Q: Which surface does this nanobody cover on its target, an EthD domain-containing protein from Physalacriaceae?

Target: MATGTIQTDRVRVALFFKRKEGLTLEEFYHHWFEGLSKMLLSSPIFVDNVLKYEQLRIDSEAAAMLKSVGFEPPEQWDGMALLEAESFEKIFAIFQSEEYKTTIGPYEDQFLQRKAAQIFPLKFAVFLDKTESNRPQT

Starting nanobody: EVQLVESGGGLVQAGGSLRLFCAASGFTFSDDVMAWLRQAPGKRREWVALIISDGSPLYADSVKDRFTISRDNAKNTVSLQMNSLKPEDTAIYFCARFSAGVPALWGQGTQVTVSS

The two are predicted to dock like this:
């Protein structure tokens, strides 16, 4: 794999969420982590089209320390997800699927604000990755 | 063979109660999300209630405080207690299982009819 090259065979999408009003953060994380993850991973189109799915939580203690290292704290988001796939079309097909429209999306509305979510389609390059233990060495 | 079988549906007058049951066969409940969804004639299917493996429930706003979902992992059953039933609760009710690494499993459904 060429270091510092924009990947042409893979893309990423970042999603930022706010929890539904009236939920505690614990209730949001519980249903997001336990409920949504299982619905997505039981979806054939999701499993077929997504190469990597990550849920990310802003660490509040680390965020509070950002000014001490010269940065402003982030905007308030309750959760973030990263998807990696071979194309944006494969990711968008999930949102257009009957399963998403009738089951997954309506469930998301019960614990997060889908209309307030921000979605960022991304190209990317890898400059350093020391975590890949299963990759062939050169 | 893996399947979900719903029971307990029927005809009930408005204001009445009904209890639905969902029995699993061919697998044992473990790290599953179990849910009830419903579909009225000519309408799209909508979720009703969901319960995760630790017993934490989530309800659609339209049924909150009237319906109670519970699970019994030892008996491989999920139930839905429906109180204060309204005519708009009339639908076919489906049990569903969501688990990482396998496709979602759906029961055949049980009819609930609430007369005014």

A: A mostly helical patch, running from the target's H30 to S42 and from T103 to Q110. Nanobody residues are numbered sequentially, not by an antibody scheme. All structures and binding changes here come from a prediction model, not from measurement. Each variant is compared with the parent, the best design so far.

Q: Does V33T/V102Y damage binding?

A: It does; predicted binding suffers. In CDR1, V33 rests against the target's K38, whereas the more polar threonine only grazes it. Position 102 in CDR3 makes little contact either way. The lost packing may matter, but neither swap is tested alone.

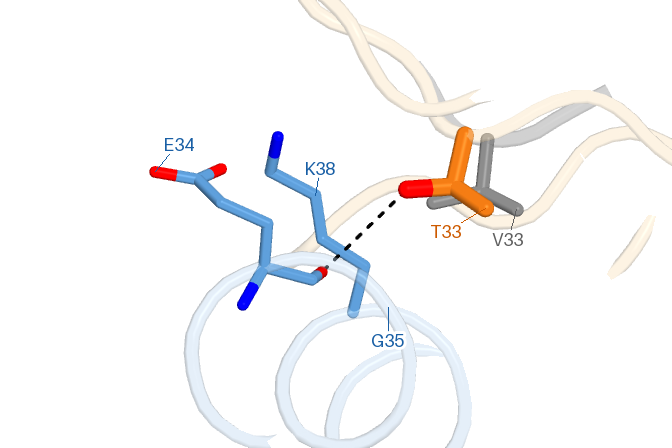
V33T near the target's E34, G35 and K38, with the old side chain gray, the new one orange and target residues blue. Each close-up shows one of several predicted models, with close polar atoms joined by dashes; the discussion ignores those that don't recur across predictions.

Q: Is the F98L variant going to bind worse?

A: Yes, far worse in the prediction. F98 in CDR3 lies against the target's M39, S42 and T103. With leucine, the nanobody has no reliable placement, suggesting that a smaller hydrophobic group cannot replace the broad ring.

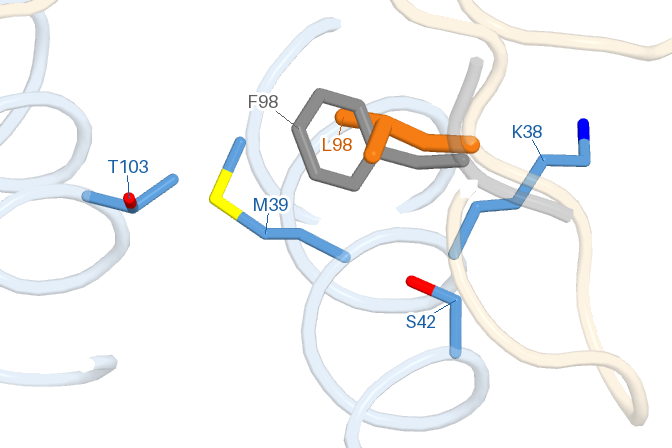
F98L with the target's K38, M39, S42 and T103.

Q: Could S99T weaken the interaction?

A: Unlikely; predicted binding stays similar. Both side chains at this CDR3 position only brush the target's K38, L41 and S42, so the extra methyl probably adds little. The parent stays.

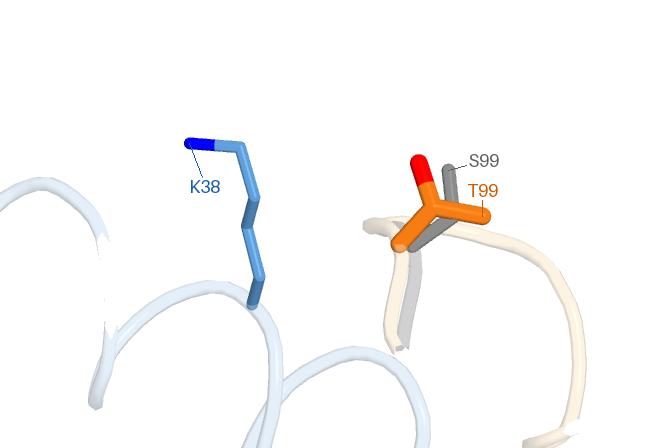
S99T near the target's K38.

Q: Would S56A/G101Y leave the nanobody binding any differently?

A: Yes, it is predicted to bind more strongly, and becomes the parent. In CDR2, A56 gives up serine's hydrogen bond to the target's H30. In CDR3, Y101 keeps glycine's backbone hydrogen bond to the target's L41 and adds packing against that residue. Covering a leucine with a ring is a plausible gain, though the swaps' contributions cannot be separated.

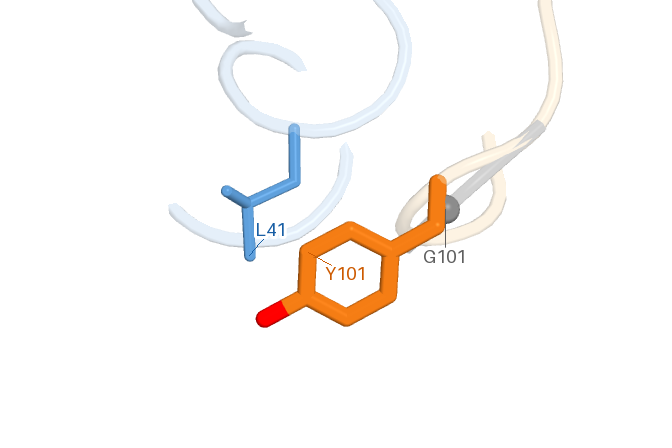
G101Y beside the target's L41.

Q: Does S99T/P103Y show enhanced affinity over this parent?

A: No, predicted affinity is diminished. T99 remains peripheral. P103 in CDR3 hardly meets the target, while tyrosine reaches the target's P44; elsewhere, the nanobody's L58 loses the target's F111. S99T was harmless in the earlier parent, so suspicion falls on replacing the proline, which may shape the loop.

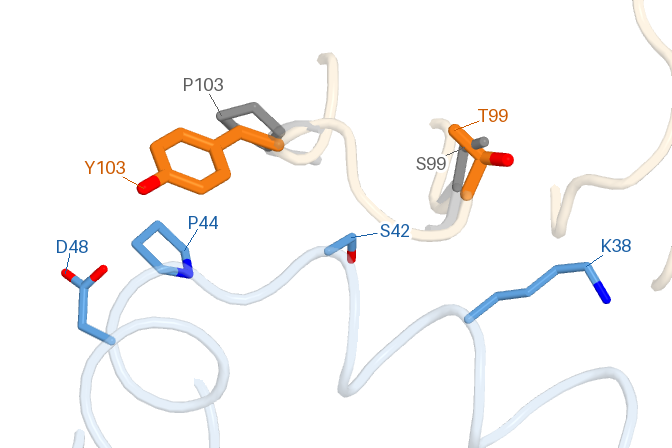
S99T/P103Y with the target's K38, S42, P44 and D48.

Q: Does S99K harm binding?

A: It doesn't; modelled binding is stable, and the parent stays. Lysine, like serine, scarcely engages the target. The nanobody's D31 loses its salt bridge to the target's K38 but also its closeness to the like-charged E34, and these may offset each other.

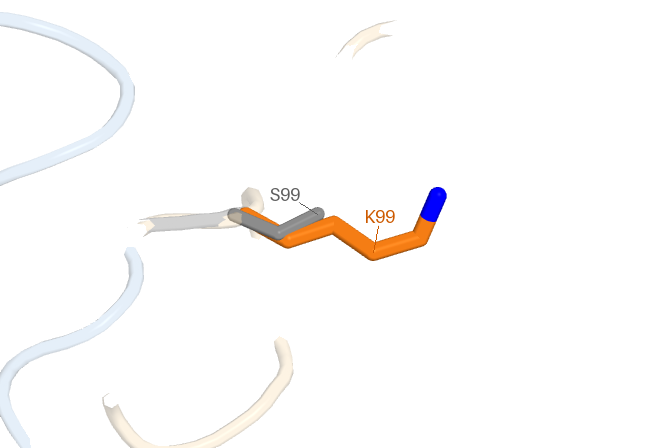
S99K, with no target residue close enough to draw.

Q: Will Y101F bind worse?

A: No, it is predicted to bind about equally. Phenylalanine preserves both the backbone hydrogen bond and the packing with the target's L41, so the hydroxyl appears dispensable. The parent keeps tyrosine.

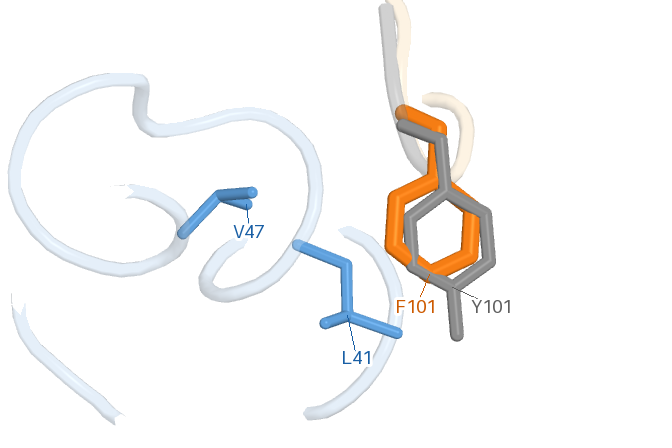
Y101F with the target's L41 and V47.

Q: Could D54W/A104G weaken the interaction?

A: Yes, the model has it much weaker. In CDR2, tryptophan still touches the target's H30 but loses aspartate's hydrogen bond to it. In CDR3, G104 retains the backbone hydrogen bond to the target's S42, though glycine may loosen the loop. The nanobody's D31 also loses its salt bridge. Either swap could be responsible.

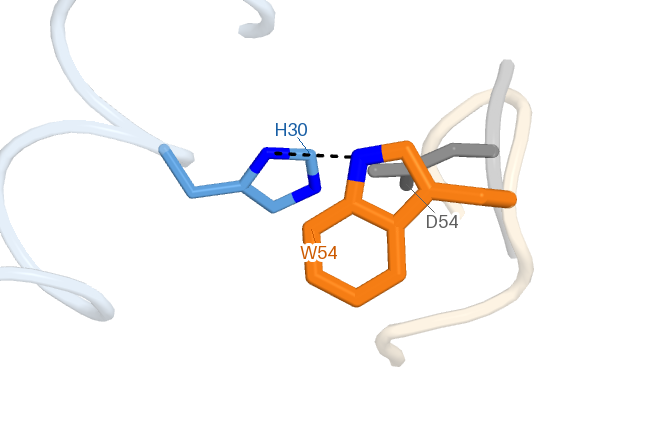
D54W beside the target's H30.

Q: Would A100I make any difference?

A: Yes, weaker binding is expected. A100 in CDR3 sits against the target's L41, and isoleucine reaches K38 as well. The nanobody's D31 trades its salt bridge with that lysine for a backbone hydrogen bond. S99K loses the bridge harmlessly, so crowding by the branched side chain may be the better explanation.

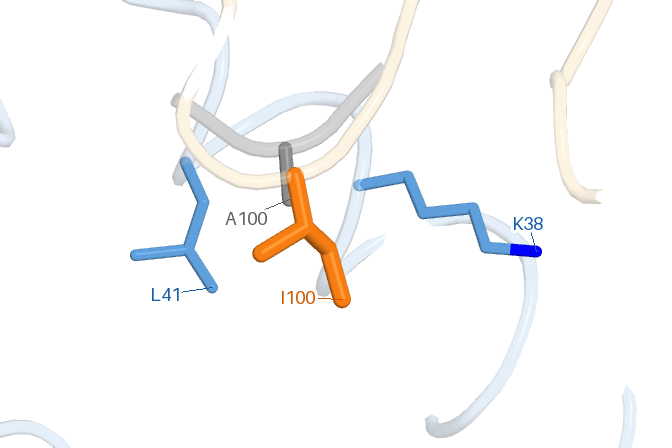
A100I with the target's K38 and L41.

Q: Does D54F/S99G enhance affinity?

A: No, computed affinity falls. Phenylalanine makes no lasting target contact, giving up D54's hydrogen bond and packing with the target's H30. G99 stays marginal, and the nanobody's D31 again loses its salt bridge. Losing the hold on H30 is a likely cause, although glycine's flexibility could contribute.

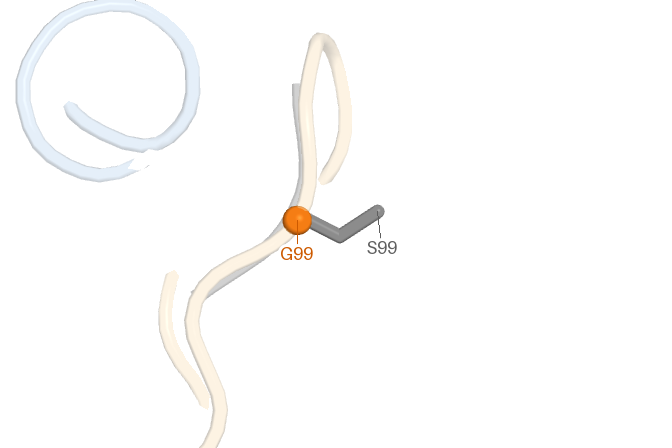
S99G, with no target residue near enough to show.

Q: Does I52L damage binding?

A: It doesn't; predicted binding improves, and this becomes the parent. I52 in CDR2 lies against the target's H30 and E34, and leucine adds H31. It is the same size but branches farther from the backbone, which seems to fit this helix face better.

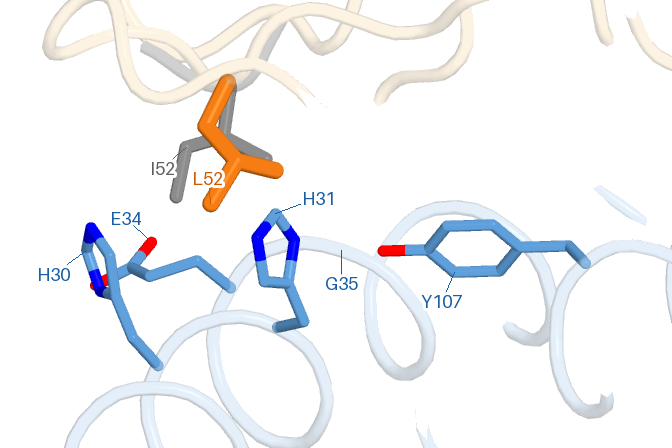
I52L with the target's H30, H31, E34, G35 and Y107.

Q: Is S99A going to bind worse?

A: No, about equally by prediction, so the parent stays. Alanine skims the same target residues as serine, suggesting that the hydroxyl contributes little.

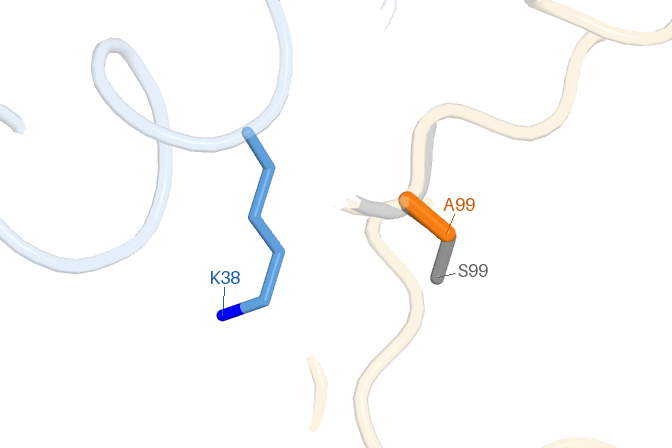
S99A near the target's K38.

Q: Could L52N/Y59T weaken the interaction?

A: Yes, it is predicted to. Asparagine hydrogen-bonds to the target's H30 and still meets E34, but gives up leucine's packing on both histidines. Also in CDR2, T59 loses tyrosine's faint contact with the target's Q110, and neighbouring L58 loses the target's F111. The new hydrogen bond may not repay the lost packing, but either swap could carry the cost.

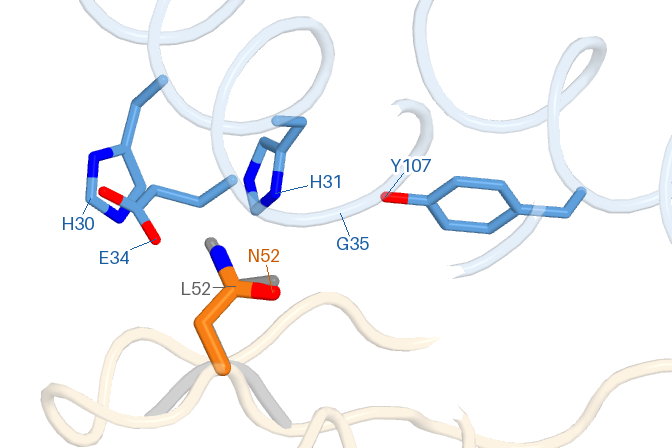
L52N with the target's H30, H31, E34, G35 and Y107.

Q: Would A104H change binding?

A: Yes, it is modelled as weaker. Histidine keeps the backbone hydrogen bond to the target's S42, packs against S42 and E99, and hydrogen-bonds to E99. The framework's W47 loses the target's T103, but that also happens harmlessly with S99A. The contacts don't explain this decline.

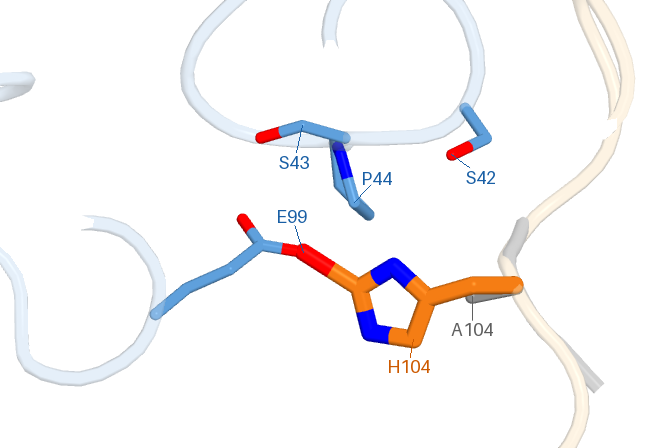
A104H with the target's S42, S43, P44 and E99.

Q: Does F98V show enhanced affinity?

A: No, predicted affinity is greatly diminished. Valine keeps the target's M39 and picks up K38, but loses T103. Together with the leucine result, this suggests that the ring is needed to span the two helices.

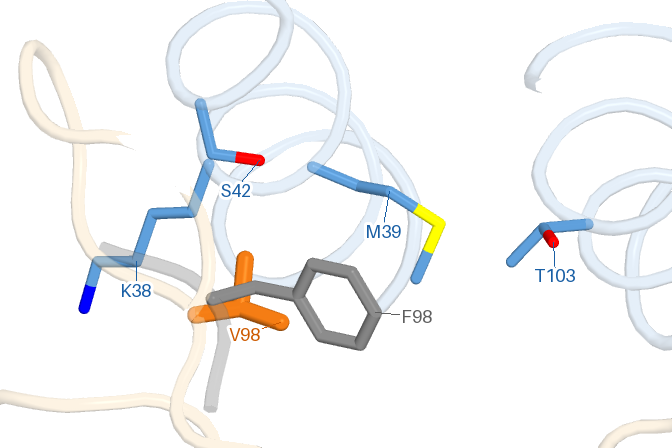
F98V with the target's K38, M39, S42 and T103.

Q: Does L50K damage binding?

A: It does; predicted binding suffers badly. L50 in CDR2 rests on the target's Y107, and with lysine the model finds no dependable arrangement of the complex. Burying a charge in this largely hydrophobic spot is probably costly.

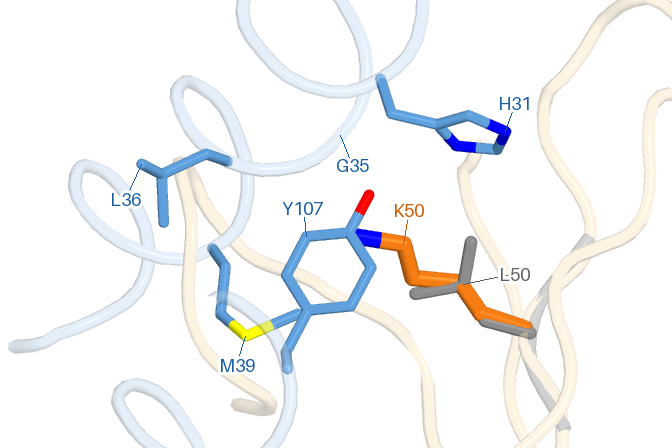
L50K laid onto the parent's pose, with the target's H31, G35, L36, M39 and Y107.

Q: Is V33N going to bind worse?

A: No, it is predicted to bind better and is carried forward. Asparagine exchanges valine's packing on the target's K38 for a hydrogen bond to the backbone of E34, and the nanobody's S53 gains a hydrogen bond to K38. Polarity alone may not suffice, since threonine in the earlier double swap only grazes these residues. The amide's reach and geometry probably matter.

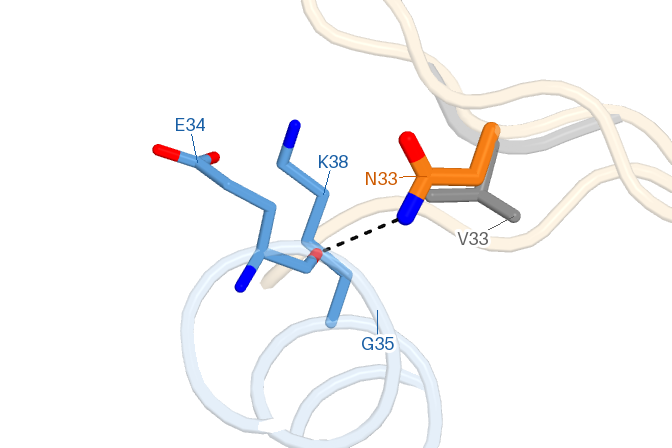
V33N with the target's E34, G35 and K38.

Q: Which design is best overall?

A: The one carrying V33N/I52L/S56A/G101Y. It is predicted to bind far better than the start, with a confidently modelled interface.

Final nanobody: EVQLVESGGGLVQAGGSLRLFCAASGFTFSDDNMAWLRQAPGKRREWVALILSDGAPLYADSVKDRFTISRDNAKNTVSLQMNSLKPEDTAIYFCARFSAYVPALWGQGTQVTVSS

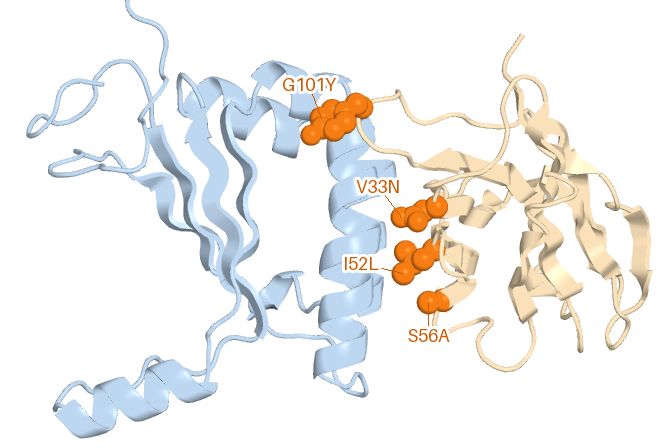
The final complex, with the target pale blue, the nanobody pale orange and side chains that differ from the start as orange spheres.

Q: What does this target want from a binder?

A: The predictions favor a hydrophobic core, with F98 spanning the target's M39 and T103, L50 on Y107, and L52 on H30, H31 and E34. The nanobody's W47 and L58 extend that surface toward the target's Q110, though neither is varied.

Around the core, they favor well-placed polar groups: N33 for the backbone of the target's E34, and probably D54 for H30. CDR3 holds the target's L41 and S42 through backbone hydrogen bonds, and does well with either tyrosine or phenylalanine at 101, alanine at 100 and 104, and probably proline at 103. Position 99 tolerates alanine, threonine or lysine.

The predictions argue against smaller aliphatic residues at 98, lysine at 50, extra bulk at 100 or 104 and, less certainly, aromatics at 54. Added contacts alone do not ensure better predicted binding.